# Fitting a helical minibinder to a spore coat protein

A protein surface that mixes exposed rings with polar groups poses a double problem: a binder must cover the nonpolar patches while replacing the hydrogen bonds that nearby atoms would otherwise make with water. The target here, a spore coat protein from Bacillaceae, presented such a surface across its strands and loops. Its partner was a helical minibinder of 73 residues. All structures and binding outcomes below were computed, and none was measured in an experiment.

Target sequence: MEEKNKKCIHDVLMTIPPNYPVNTIYLNGFPVKVWAFSNMDCEKCVAYFVNEEGQVVIFDIAKIDGISFGELEDDDFDDC

Starting binder sequence: QSQFERYQREAYSDPELLLRQARRSLRRMVPESRVDEVADRAWKIVRENKDYFEANIHNHALIFRLYKKAISQ

Predicted starting complex, target first:
């Protein structure tokens, strides 16, 4: 648990397949609406998302302090 | 070289992969009763426009445009 705090956002993004649905990205506490995670570039330390207007938005991974996936109804969750 | 491009190229080439990916996203965009219908339409669009998808495989917003087009048809 403690060791995951060092790279929690980075580790989460590494486990997400391309185009996985994402609701909100928090940048220093400010919510930014997005549609999906696209990809990350570990060399540049950036993450690519697509917003609800179909625009690509790029965030510095170090600046992301939260991710909300919203409602995920795939096999990732139980029925509730 | 990109894992993103490889992943999406596989999805655009394999209806089972595309439909699984599409159902996950479309549940947030259309009523549950339309998800399978729209996902099938998305595959048809890809199949009929393979050159376009290959040429634009690097575009992070390509899949979003696909779903929007499938929804509107």
């Amino acid at each position: 648990m403690e060791e995951k705090n060092k790279k929690c956002i980075h580790d989460v993004l590494m486990t997400i397949p391309p185009n996985y649905p994402v609701n909100t990205i928090y940048l220093n506490g400010f919510p930014v609406k997005v549609w999906a995670f696209s990809n990350m570039d570990c060399e540049k330390c950036v993450a690519y998302f697509v917003n609800e207007e179909g625009q690509v938005v790029i965030f510095d991974i170090a600046k992301i302090d939260g991710i909300s996936f919203g409602e995920l109804e795939d096999d990732d969750f139980d029925d509730c | 070289q990109s894992q993103f491009e490889r992943y999406q190229r596989e999805a655009y080439s394999d209806p089972e992969l595309l439909l699984r990916q599409a159902r996950r996203s479309l549940r947030r965009m259309v009523p549950e009763s339309r998800v399978d219908e729209v996902a099938d339409r998305a595959w048809k669009i890809v199949r009929e426009n393979k050159d376009y998808f290959e040429a634009n495989i690097h575009n992070h917003a390509l899949i979003f445009r696909l779903y929007k087009k499938a929804i509107s048809q």

Each variant was built from the best design so far and compared with it.

## Arg28Ile

With Arg28Ile, recognition of the target was predicted to deteriorate sharply. In the binder's second helix, Arg28 had rested against target Pro21 and hydrogen-bonded to the backbone of target Val22 and Trp35. The variant could not be placed reliably on the target, plausibly because an isoleucine side chain cannot donate hydrogen bonds.

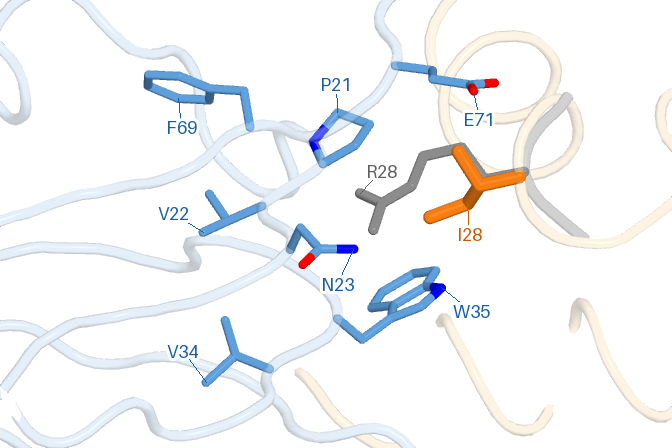
Arg28Ile overlaid on the earlier pose, with the old side chain gray, the new one orange, and target residues including Pro21, Val22 and Trp35 blue. Here and below, any dashes link polar atoms that lie close in one sampled model; some don't hold up in repeat predictions, and the text doesn't count them.

## Phe64Leu

The Phe64Leu variant seemed, in the prediction, to bind far less strongly than the starting design. Phe64, in the binder's fifth helix, had lain against target Trp35, Val50 and the stretch from Glu52 to Gly54. No dependable binding arrangement emerged with leucine, which is also hydrophobic but may have lacked the breadth to cover this patch.

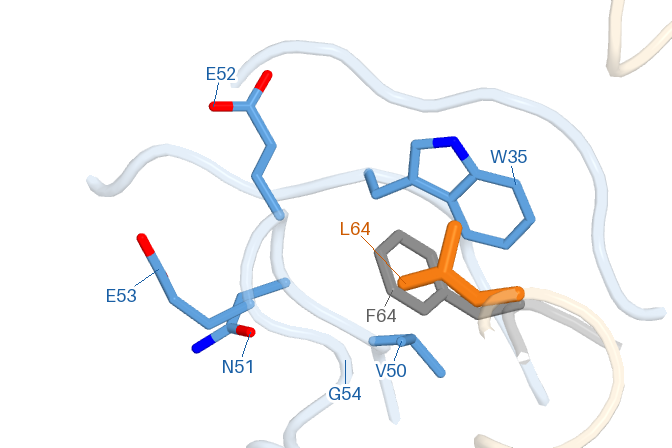
Phe64Leu overlaid on the earlier pose, near target Trp35 and Val50 through Gly54.

## Gln21Leu and Met29Ser

For Gln21Leu with Met29Ser, the computed verdict on binding was strongly unfavorable. In the binder's second helix, Gln21 had only grazed target Pro18 and Asn19, while Met29 had leaned on target Trp35. The variant's placement was uncertain. Losing methionine's nonpolar reach was a possible cause, but this pair alone could not separate the mutations.

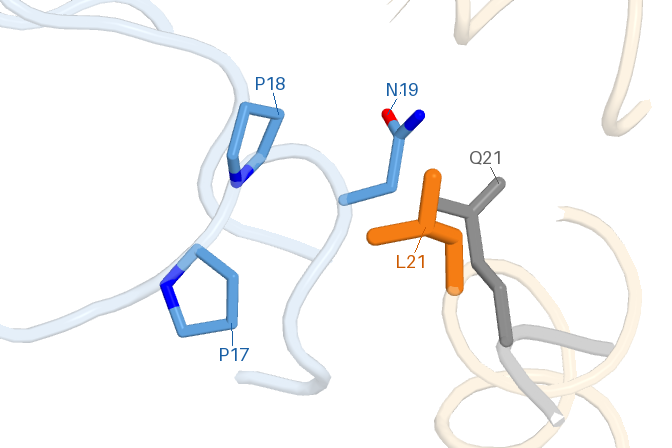
Gln21Leu overlaid on the earlier pose, beside target Pro17, Pro18 and Asn19.

## Arg28Thr

The binder carrying Arg28Thr fell far short of the starting design in modelled binding, and had no trustworthy position on the target. Threonine can donate a hydrogen bond, but it was probably too short to reach the backbone of target Val22 and Trp35 as arginine had.

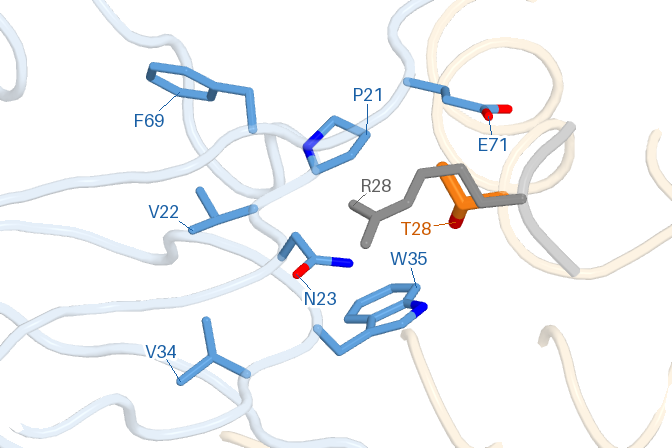
Arg28Thr superimposed on the earlier pose, with target Pro21, Val22 and Trp35.

## Arg28Val

The takeaway for Arg28Val was a large loss of predicted binding. No reliable complex was obtained. Valine is short, branched and nonpolar, so it presumably could replace neither arginine's reach along target Pro21 nor its bonds to the target backbone.

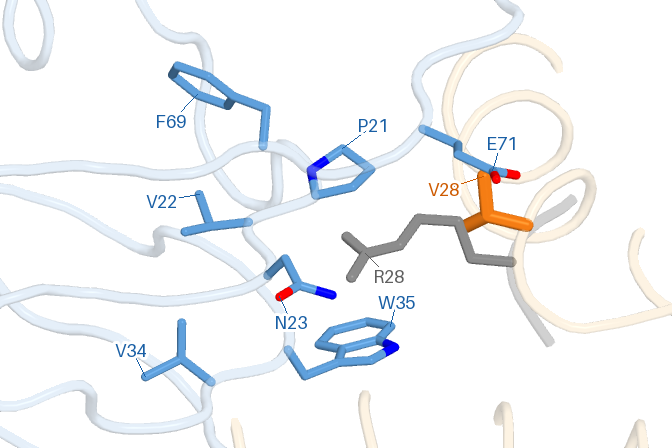
Arg28Val superimposed on the earlier pose, near target Pro21, Val22 and Trp35.

## Arg28Trp

Compared with the starting design, Arg28Trp produced much looser predicted binding, again without a credible placement. Tryptophan is large, so size alone did not appear to satisfy this position. Arginine's combination of a flexible chain and a charged, hydrogen-bonding tip was the likelier requirement.

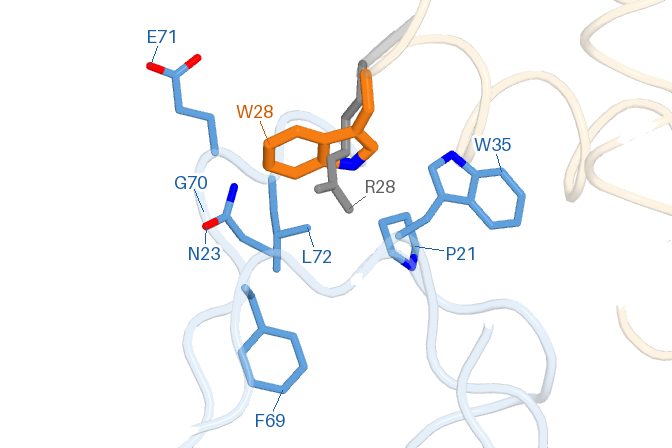
Arg28Trp laid onto the earlier pose, with target Pro21, Asn23, Trp35 and Phe69.

## Tyr7Leu and Phe64Asp

When Tyr7Leu and Phe64Asp were made together, recognition was predicted to deteriorate severely, and the binder's position was unresolved. Tyr7, in its first helix, had covered target Pro17 and Pro18, and aromatic rings generally pair well with proline. Aspartate at binder position 64 would also put negative charge near target Glu52 and Glu53. Either mutation, or both, could have been responsible.

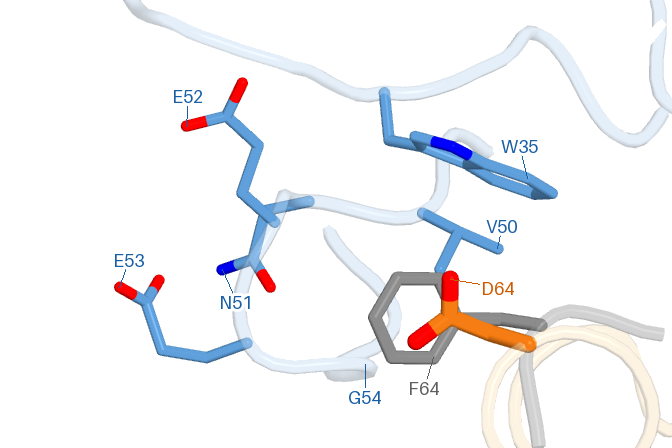
Phe64Asp laid onto the earlier pose, among target Trp35, Val50, Glu52 and Glu53.

## Gln21Leu

On its own, Gln21Leu appeared in the model to bind about as strongly as the starting design. Leucine settled against target Tyr20 instead of skimming Pro18 and Asn19. Binder Arg24 gained a hydrogen bond to target Tyr20 and binder Arg28 a salt bridge with target Glu52, while binder Ile63 lost touch with target Trp35.

The mutation was not kept, but its neutrality pointed to Met29Ser as the damaging member of the earlier pair.

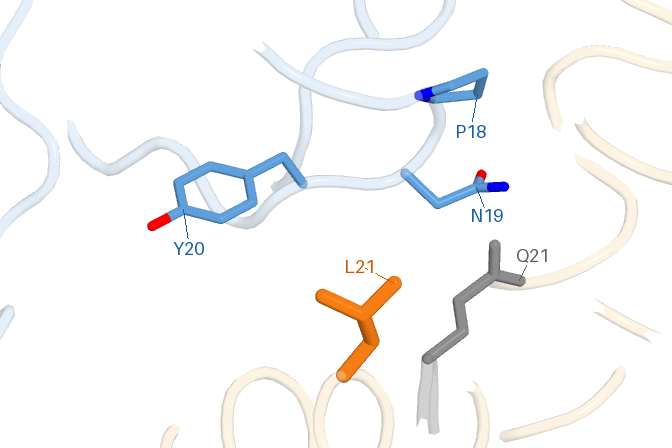
Gln21Leu beside target Pro18, Asn19 and Tyr20.

## Ser25Tyr

For Ser25Tyr, the predicted effect on binding was highly unfavorable. Ser25, in the binder's second helix, had sat directly against target Trp35. The variant found no convincing fit, suggesting that there was too little room for a tyrosine ring.

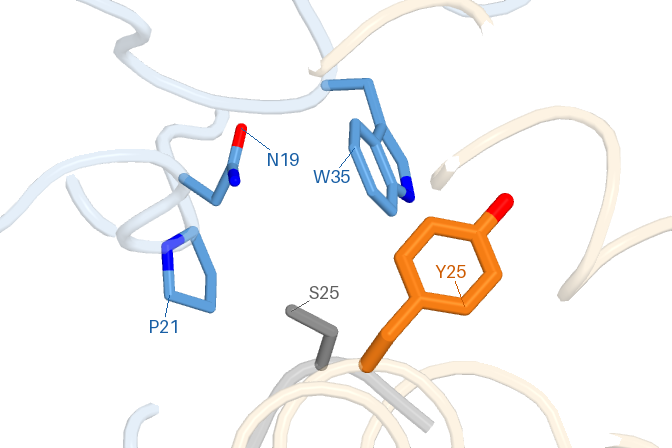
Ser25Tyr overlaid on the earlier pose, near target Asn19, Pro21 and Trp35.

## Ile63Leu

The binder carrying Ile63Leu outperformed the starting design in predicted binding and became the best design so far. In the fifth helix, isoleucine had touched target Asn19 and Trp35, whereas leucine touched only Asn19. These contacts did not explain the gain, although leucine's greater preference for helices may have contributed.

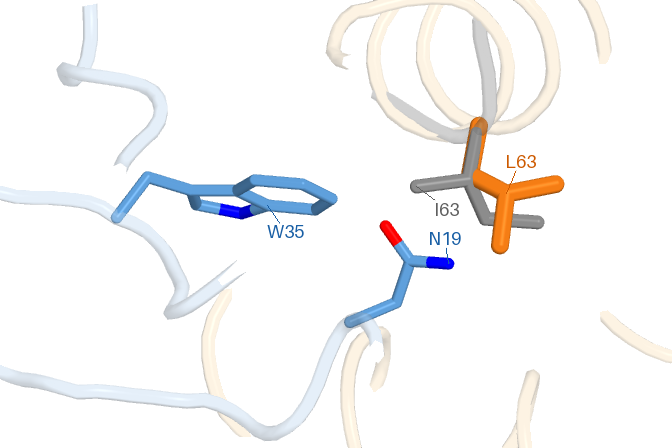
Ile63Leu with target Asn19 and Trp35.

## Tyr67Leu

The result for Tyr67Leu was improved predicted binding, and the mutation was carried forward. Both side chains met target Trp35 from the fifth helix. Elsewhere, binder Gln1 and Gln21 gained hydrogen bonds to target Asn39 and Asn19, respectively, and binder Ala61 came against target Val50. The smaller leucine may have let the whole binder seat more closely.

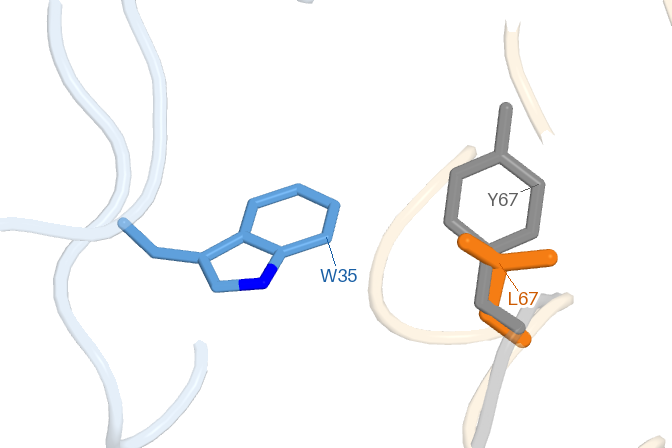
Tyr67Leu next to target Trp35.

## Ala11Leu and Glu32Lys

Relative to the best design so far, Ala11Leu with Glu32Lys produced tighter modelled binding, and both were kept. In the first helix, Leu11 brushed target Asn19, where alanine had made no lasting contact. Position 32, in the third helix, made none before or after.

Binder Gln21 shifted its hydrogen bond to the backbone of target Asn19, and binder Gln1 lost its bond to target Asn39. Lysine might have suited the target's overall negative charge, but the contacts offered no clear explanation, and neither mutation was tested alone.

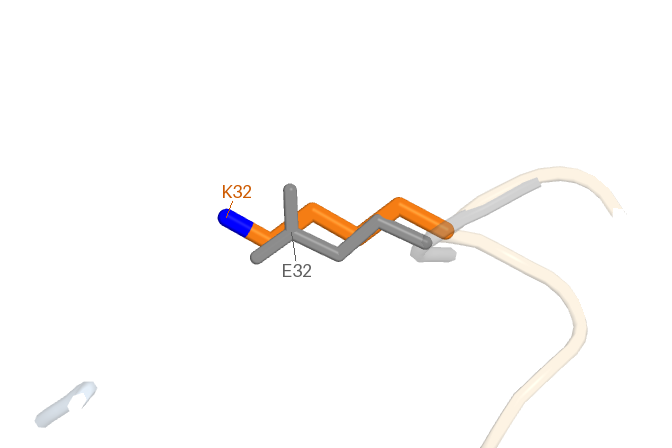
Glu32Lys, with no target residue near enough to be drawn.

## Arg24Lys

With Arg24Lys, recognition was expected to continue essentially unaltered. Arg24, in the binder's second helix, had lain along target Tyr20, Pro21 and Glu73, while lysine retained only Pro21. The lost contacts apparently mattered little when a long, positive side chain remained. Arginine stayed in the design.

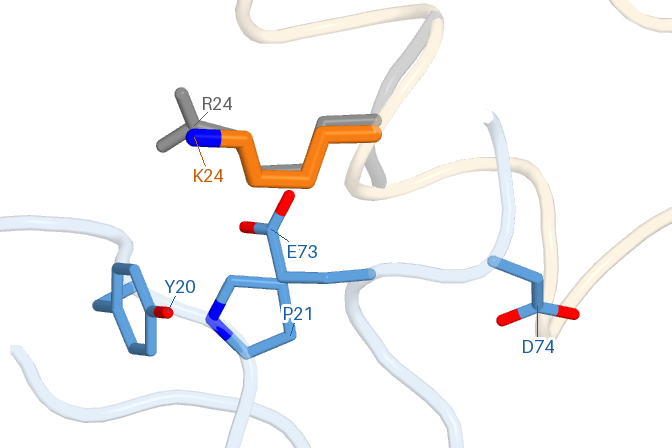
Arg24Lys near target Tyr20, Pro21, Glu73 and Asp74.

## Ser25Lys

The Ser25Lys variant seemed, by computation, to bind much less strongly than the best design so far. Lysine kept contact with target Trp35, reached target Asn19 and hydrogen-bonded to its backbone. However, binder Gln21 lost both its hydrogen bond and its packing at Asn19. As with tyrosine, a larger residue probably crowded the site, so the new bond came at a neighbor's expense.

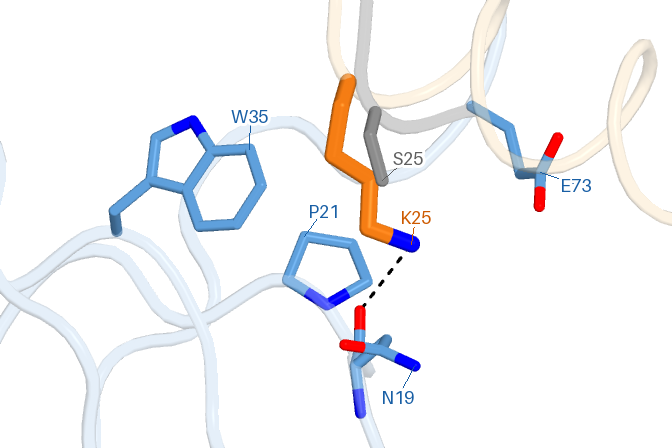
Ser25Lys among target Asn19, Pro21, Trp35 and Glu73.

## Phe4Trp

For Phe4Trp, the computed binding verdict was neutral. In the binder's first helix, tryptophan preserved phenylalanine's contacts with target Pro18 and Asn39 and added a hydrogen bond to the backbone of target Ser38. That bond may simply have replaced one to water. Phenylalanine was retained.

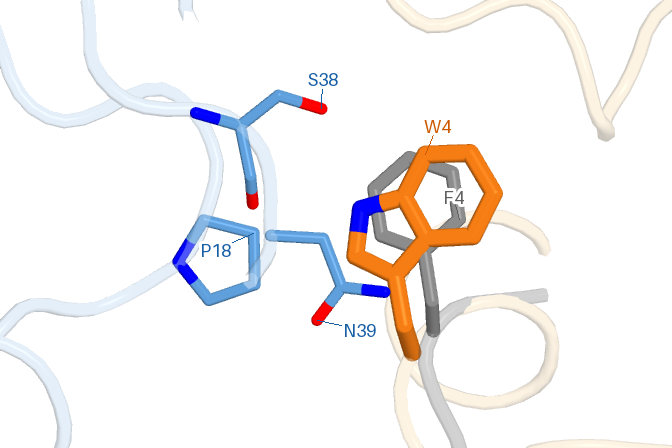
Phe4Trp beside target Pro18, Ser38 and Asn39.

## Phe4Asn

The binder carrying Phe4Asn underperformed the best design so far in predicted binding. Asparagine still met target Asn39 but no longer covered target Pro18, suggesting that the ring's value lay in packing against the proline.

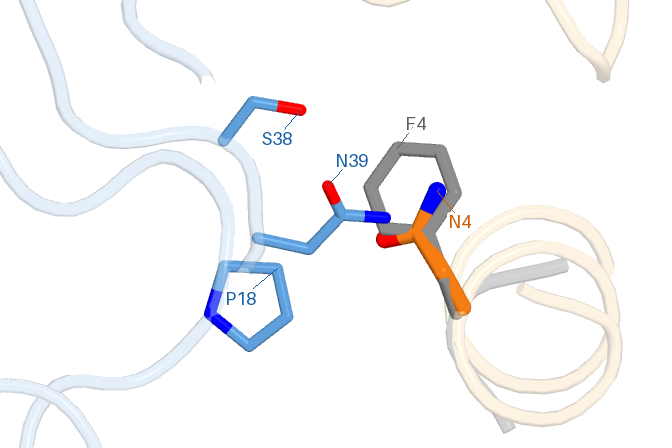
Phe4Asn with target Pro18, Ser38 and Asn39.

## Phe4Gln and Leu63Phe

The upshot of Phe4Gln with Leu63Phe was a steep decline in predicted binding. Binder Gln4 lost target Pro18 and scarcely reached Asn39. Binder Phe63 contacted target Asn19 and Trp35, as Leu63 did by this stage. Binder Arg28 gained contact with target Pro21, but binder Gln8 and Gln21 lost their hydrogen bonds to target Asn19, and Gln21 its packing there too. The missing ring at position 4 and the added bulk at 63 could each have contributed.

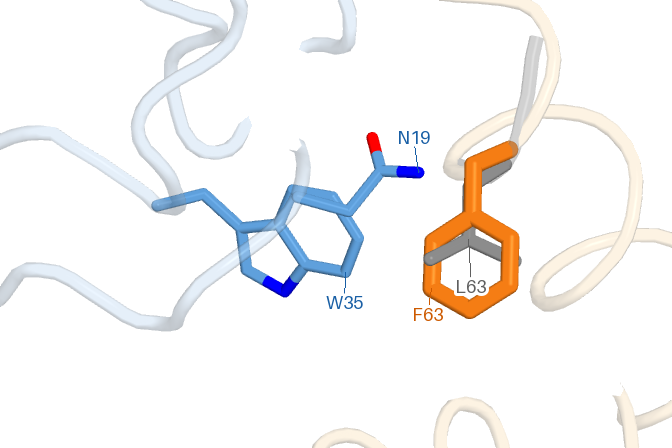
Leu63Phe beside target Asn19 and Trp35.

## Phe4Tyr

Compared with the best design so far, Phe4Tyr gave roughly equivalent predicted binding and was not adopted. Tyrosine maintained the contacts with target Pro18 and Asn39 and hydrogen-bonded to target Ser38. As with tryptophan, the ring seemed to matter more than the added bond.

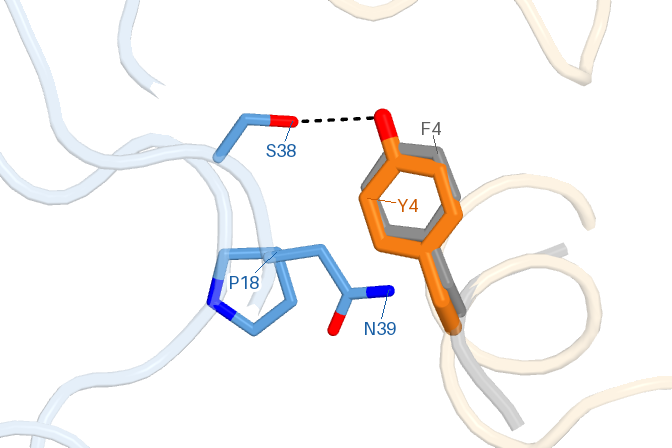
Phe4Tyr near target Pro18, Ser38 and Asn39.

## The final design

The best design overall carried Ala11Leu, Glu32Lys, Ile63Leu and Tyr67Leu. Its predicted binding was far better than that of the starting design, and its interface was modelled with confidence.

Final binder sequence: QSQFERYQRELYSDPELLLRQARRSLRRMVPKSRVDEVADRAWKIVRENKDYFEANIHNHALLFRLLKKAISQ

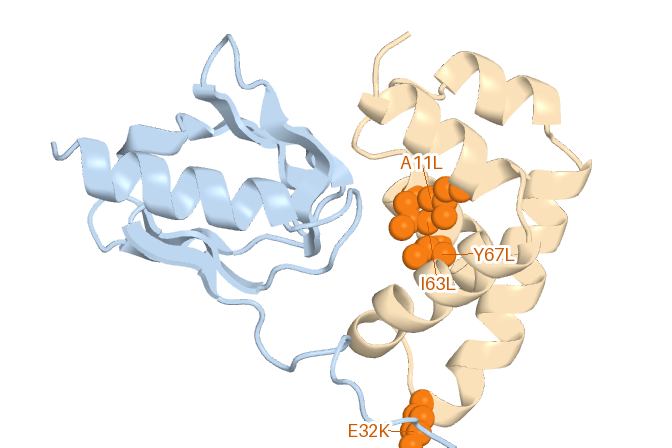
The final complex, with the target pale blue, the binder pale orange, and side chains that differ from the start as orange spheres.

## What this target wants from a binder

The predictions favored a nonpolar surround for target Trp35: a broad phenylalanine at binder position 64, methionine at 29, and leucines at 63 and 67. Close by, they favored a small serine at 25 and arginine at 28. That arginine still hydrogen-bonded to the backbone of target Val22 in the final design, despite lying near the like charge of target Lys33.

Over target Pro18, they favored an aromatic ring at binder position 4, with phenylalanine, tyrosine and tryptophan about equal. Hydrogen bonds from binder Gln8 and Gln21 to target Asn19 accompanied the best design, although position 21 had accepted leucine in the starting one. Position 24 tolerated lysine, and binder Leu11 and Lys32 were supported only as a pair.

The predictions argued against large side chains at binder position 25, short or aromatic replacements at 28, loss of the ring at 4 or 64, and probably serine at 29. They gave no reason to add a hydrogen bond at the cost of a neighbor's fit.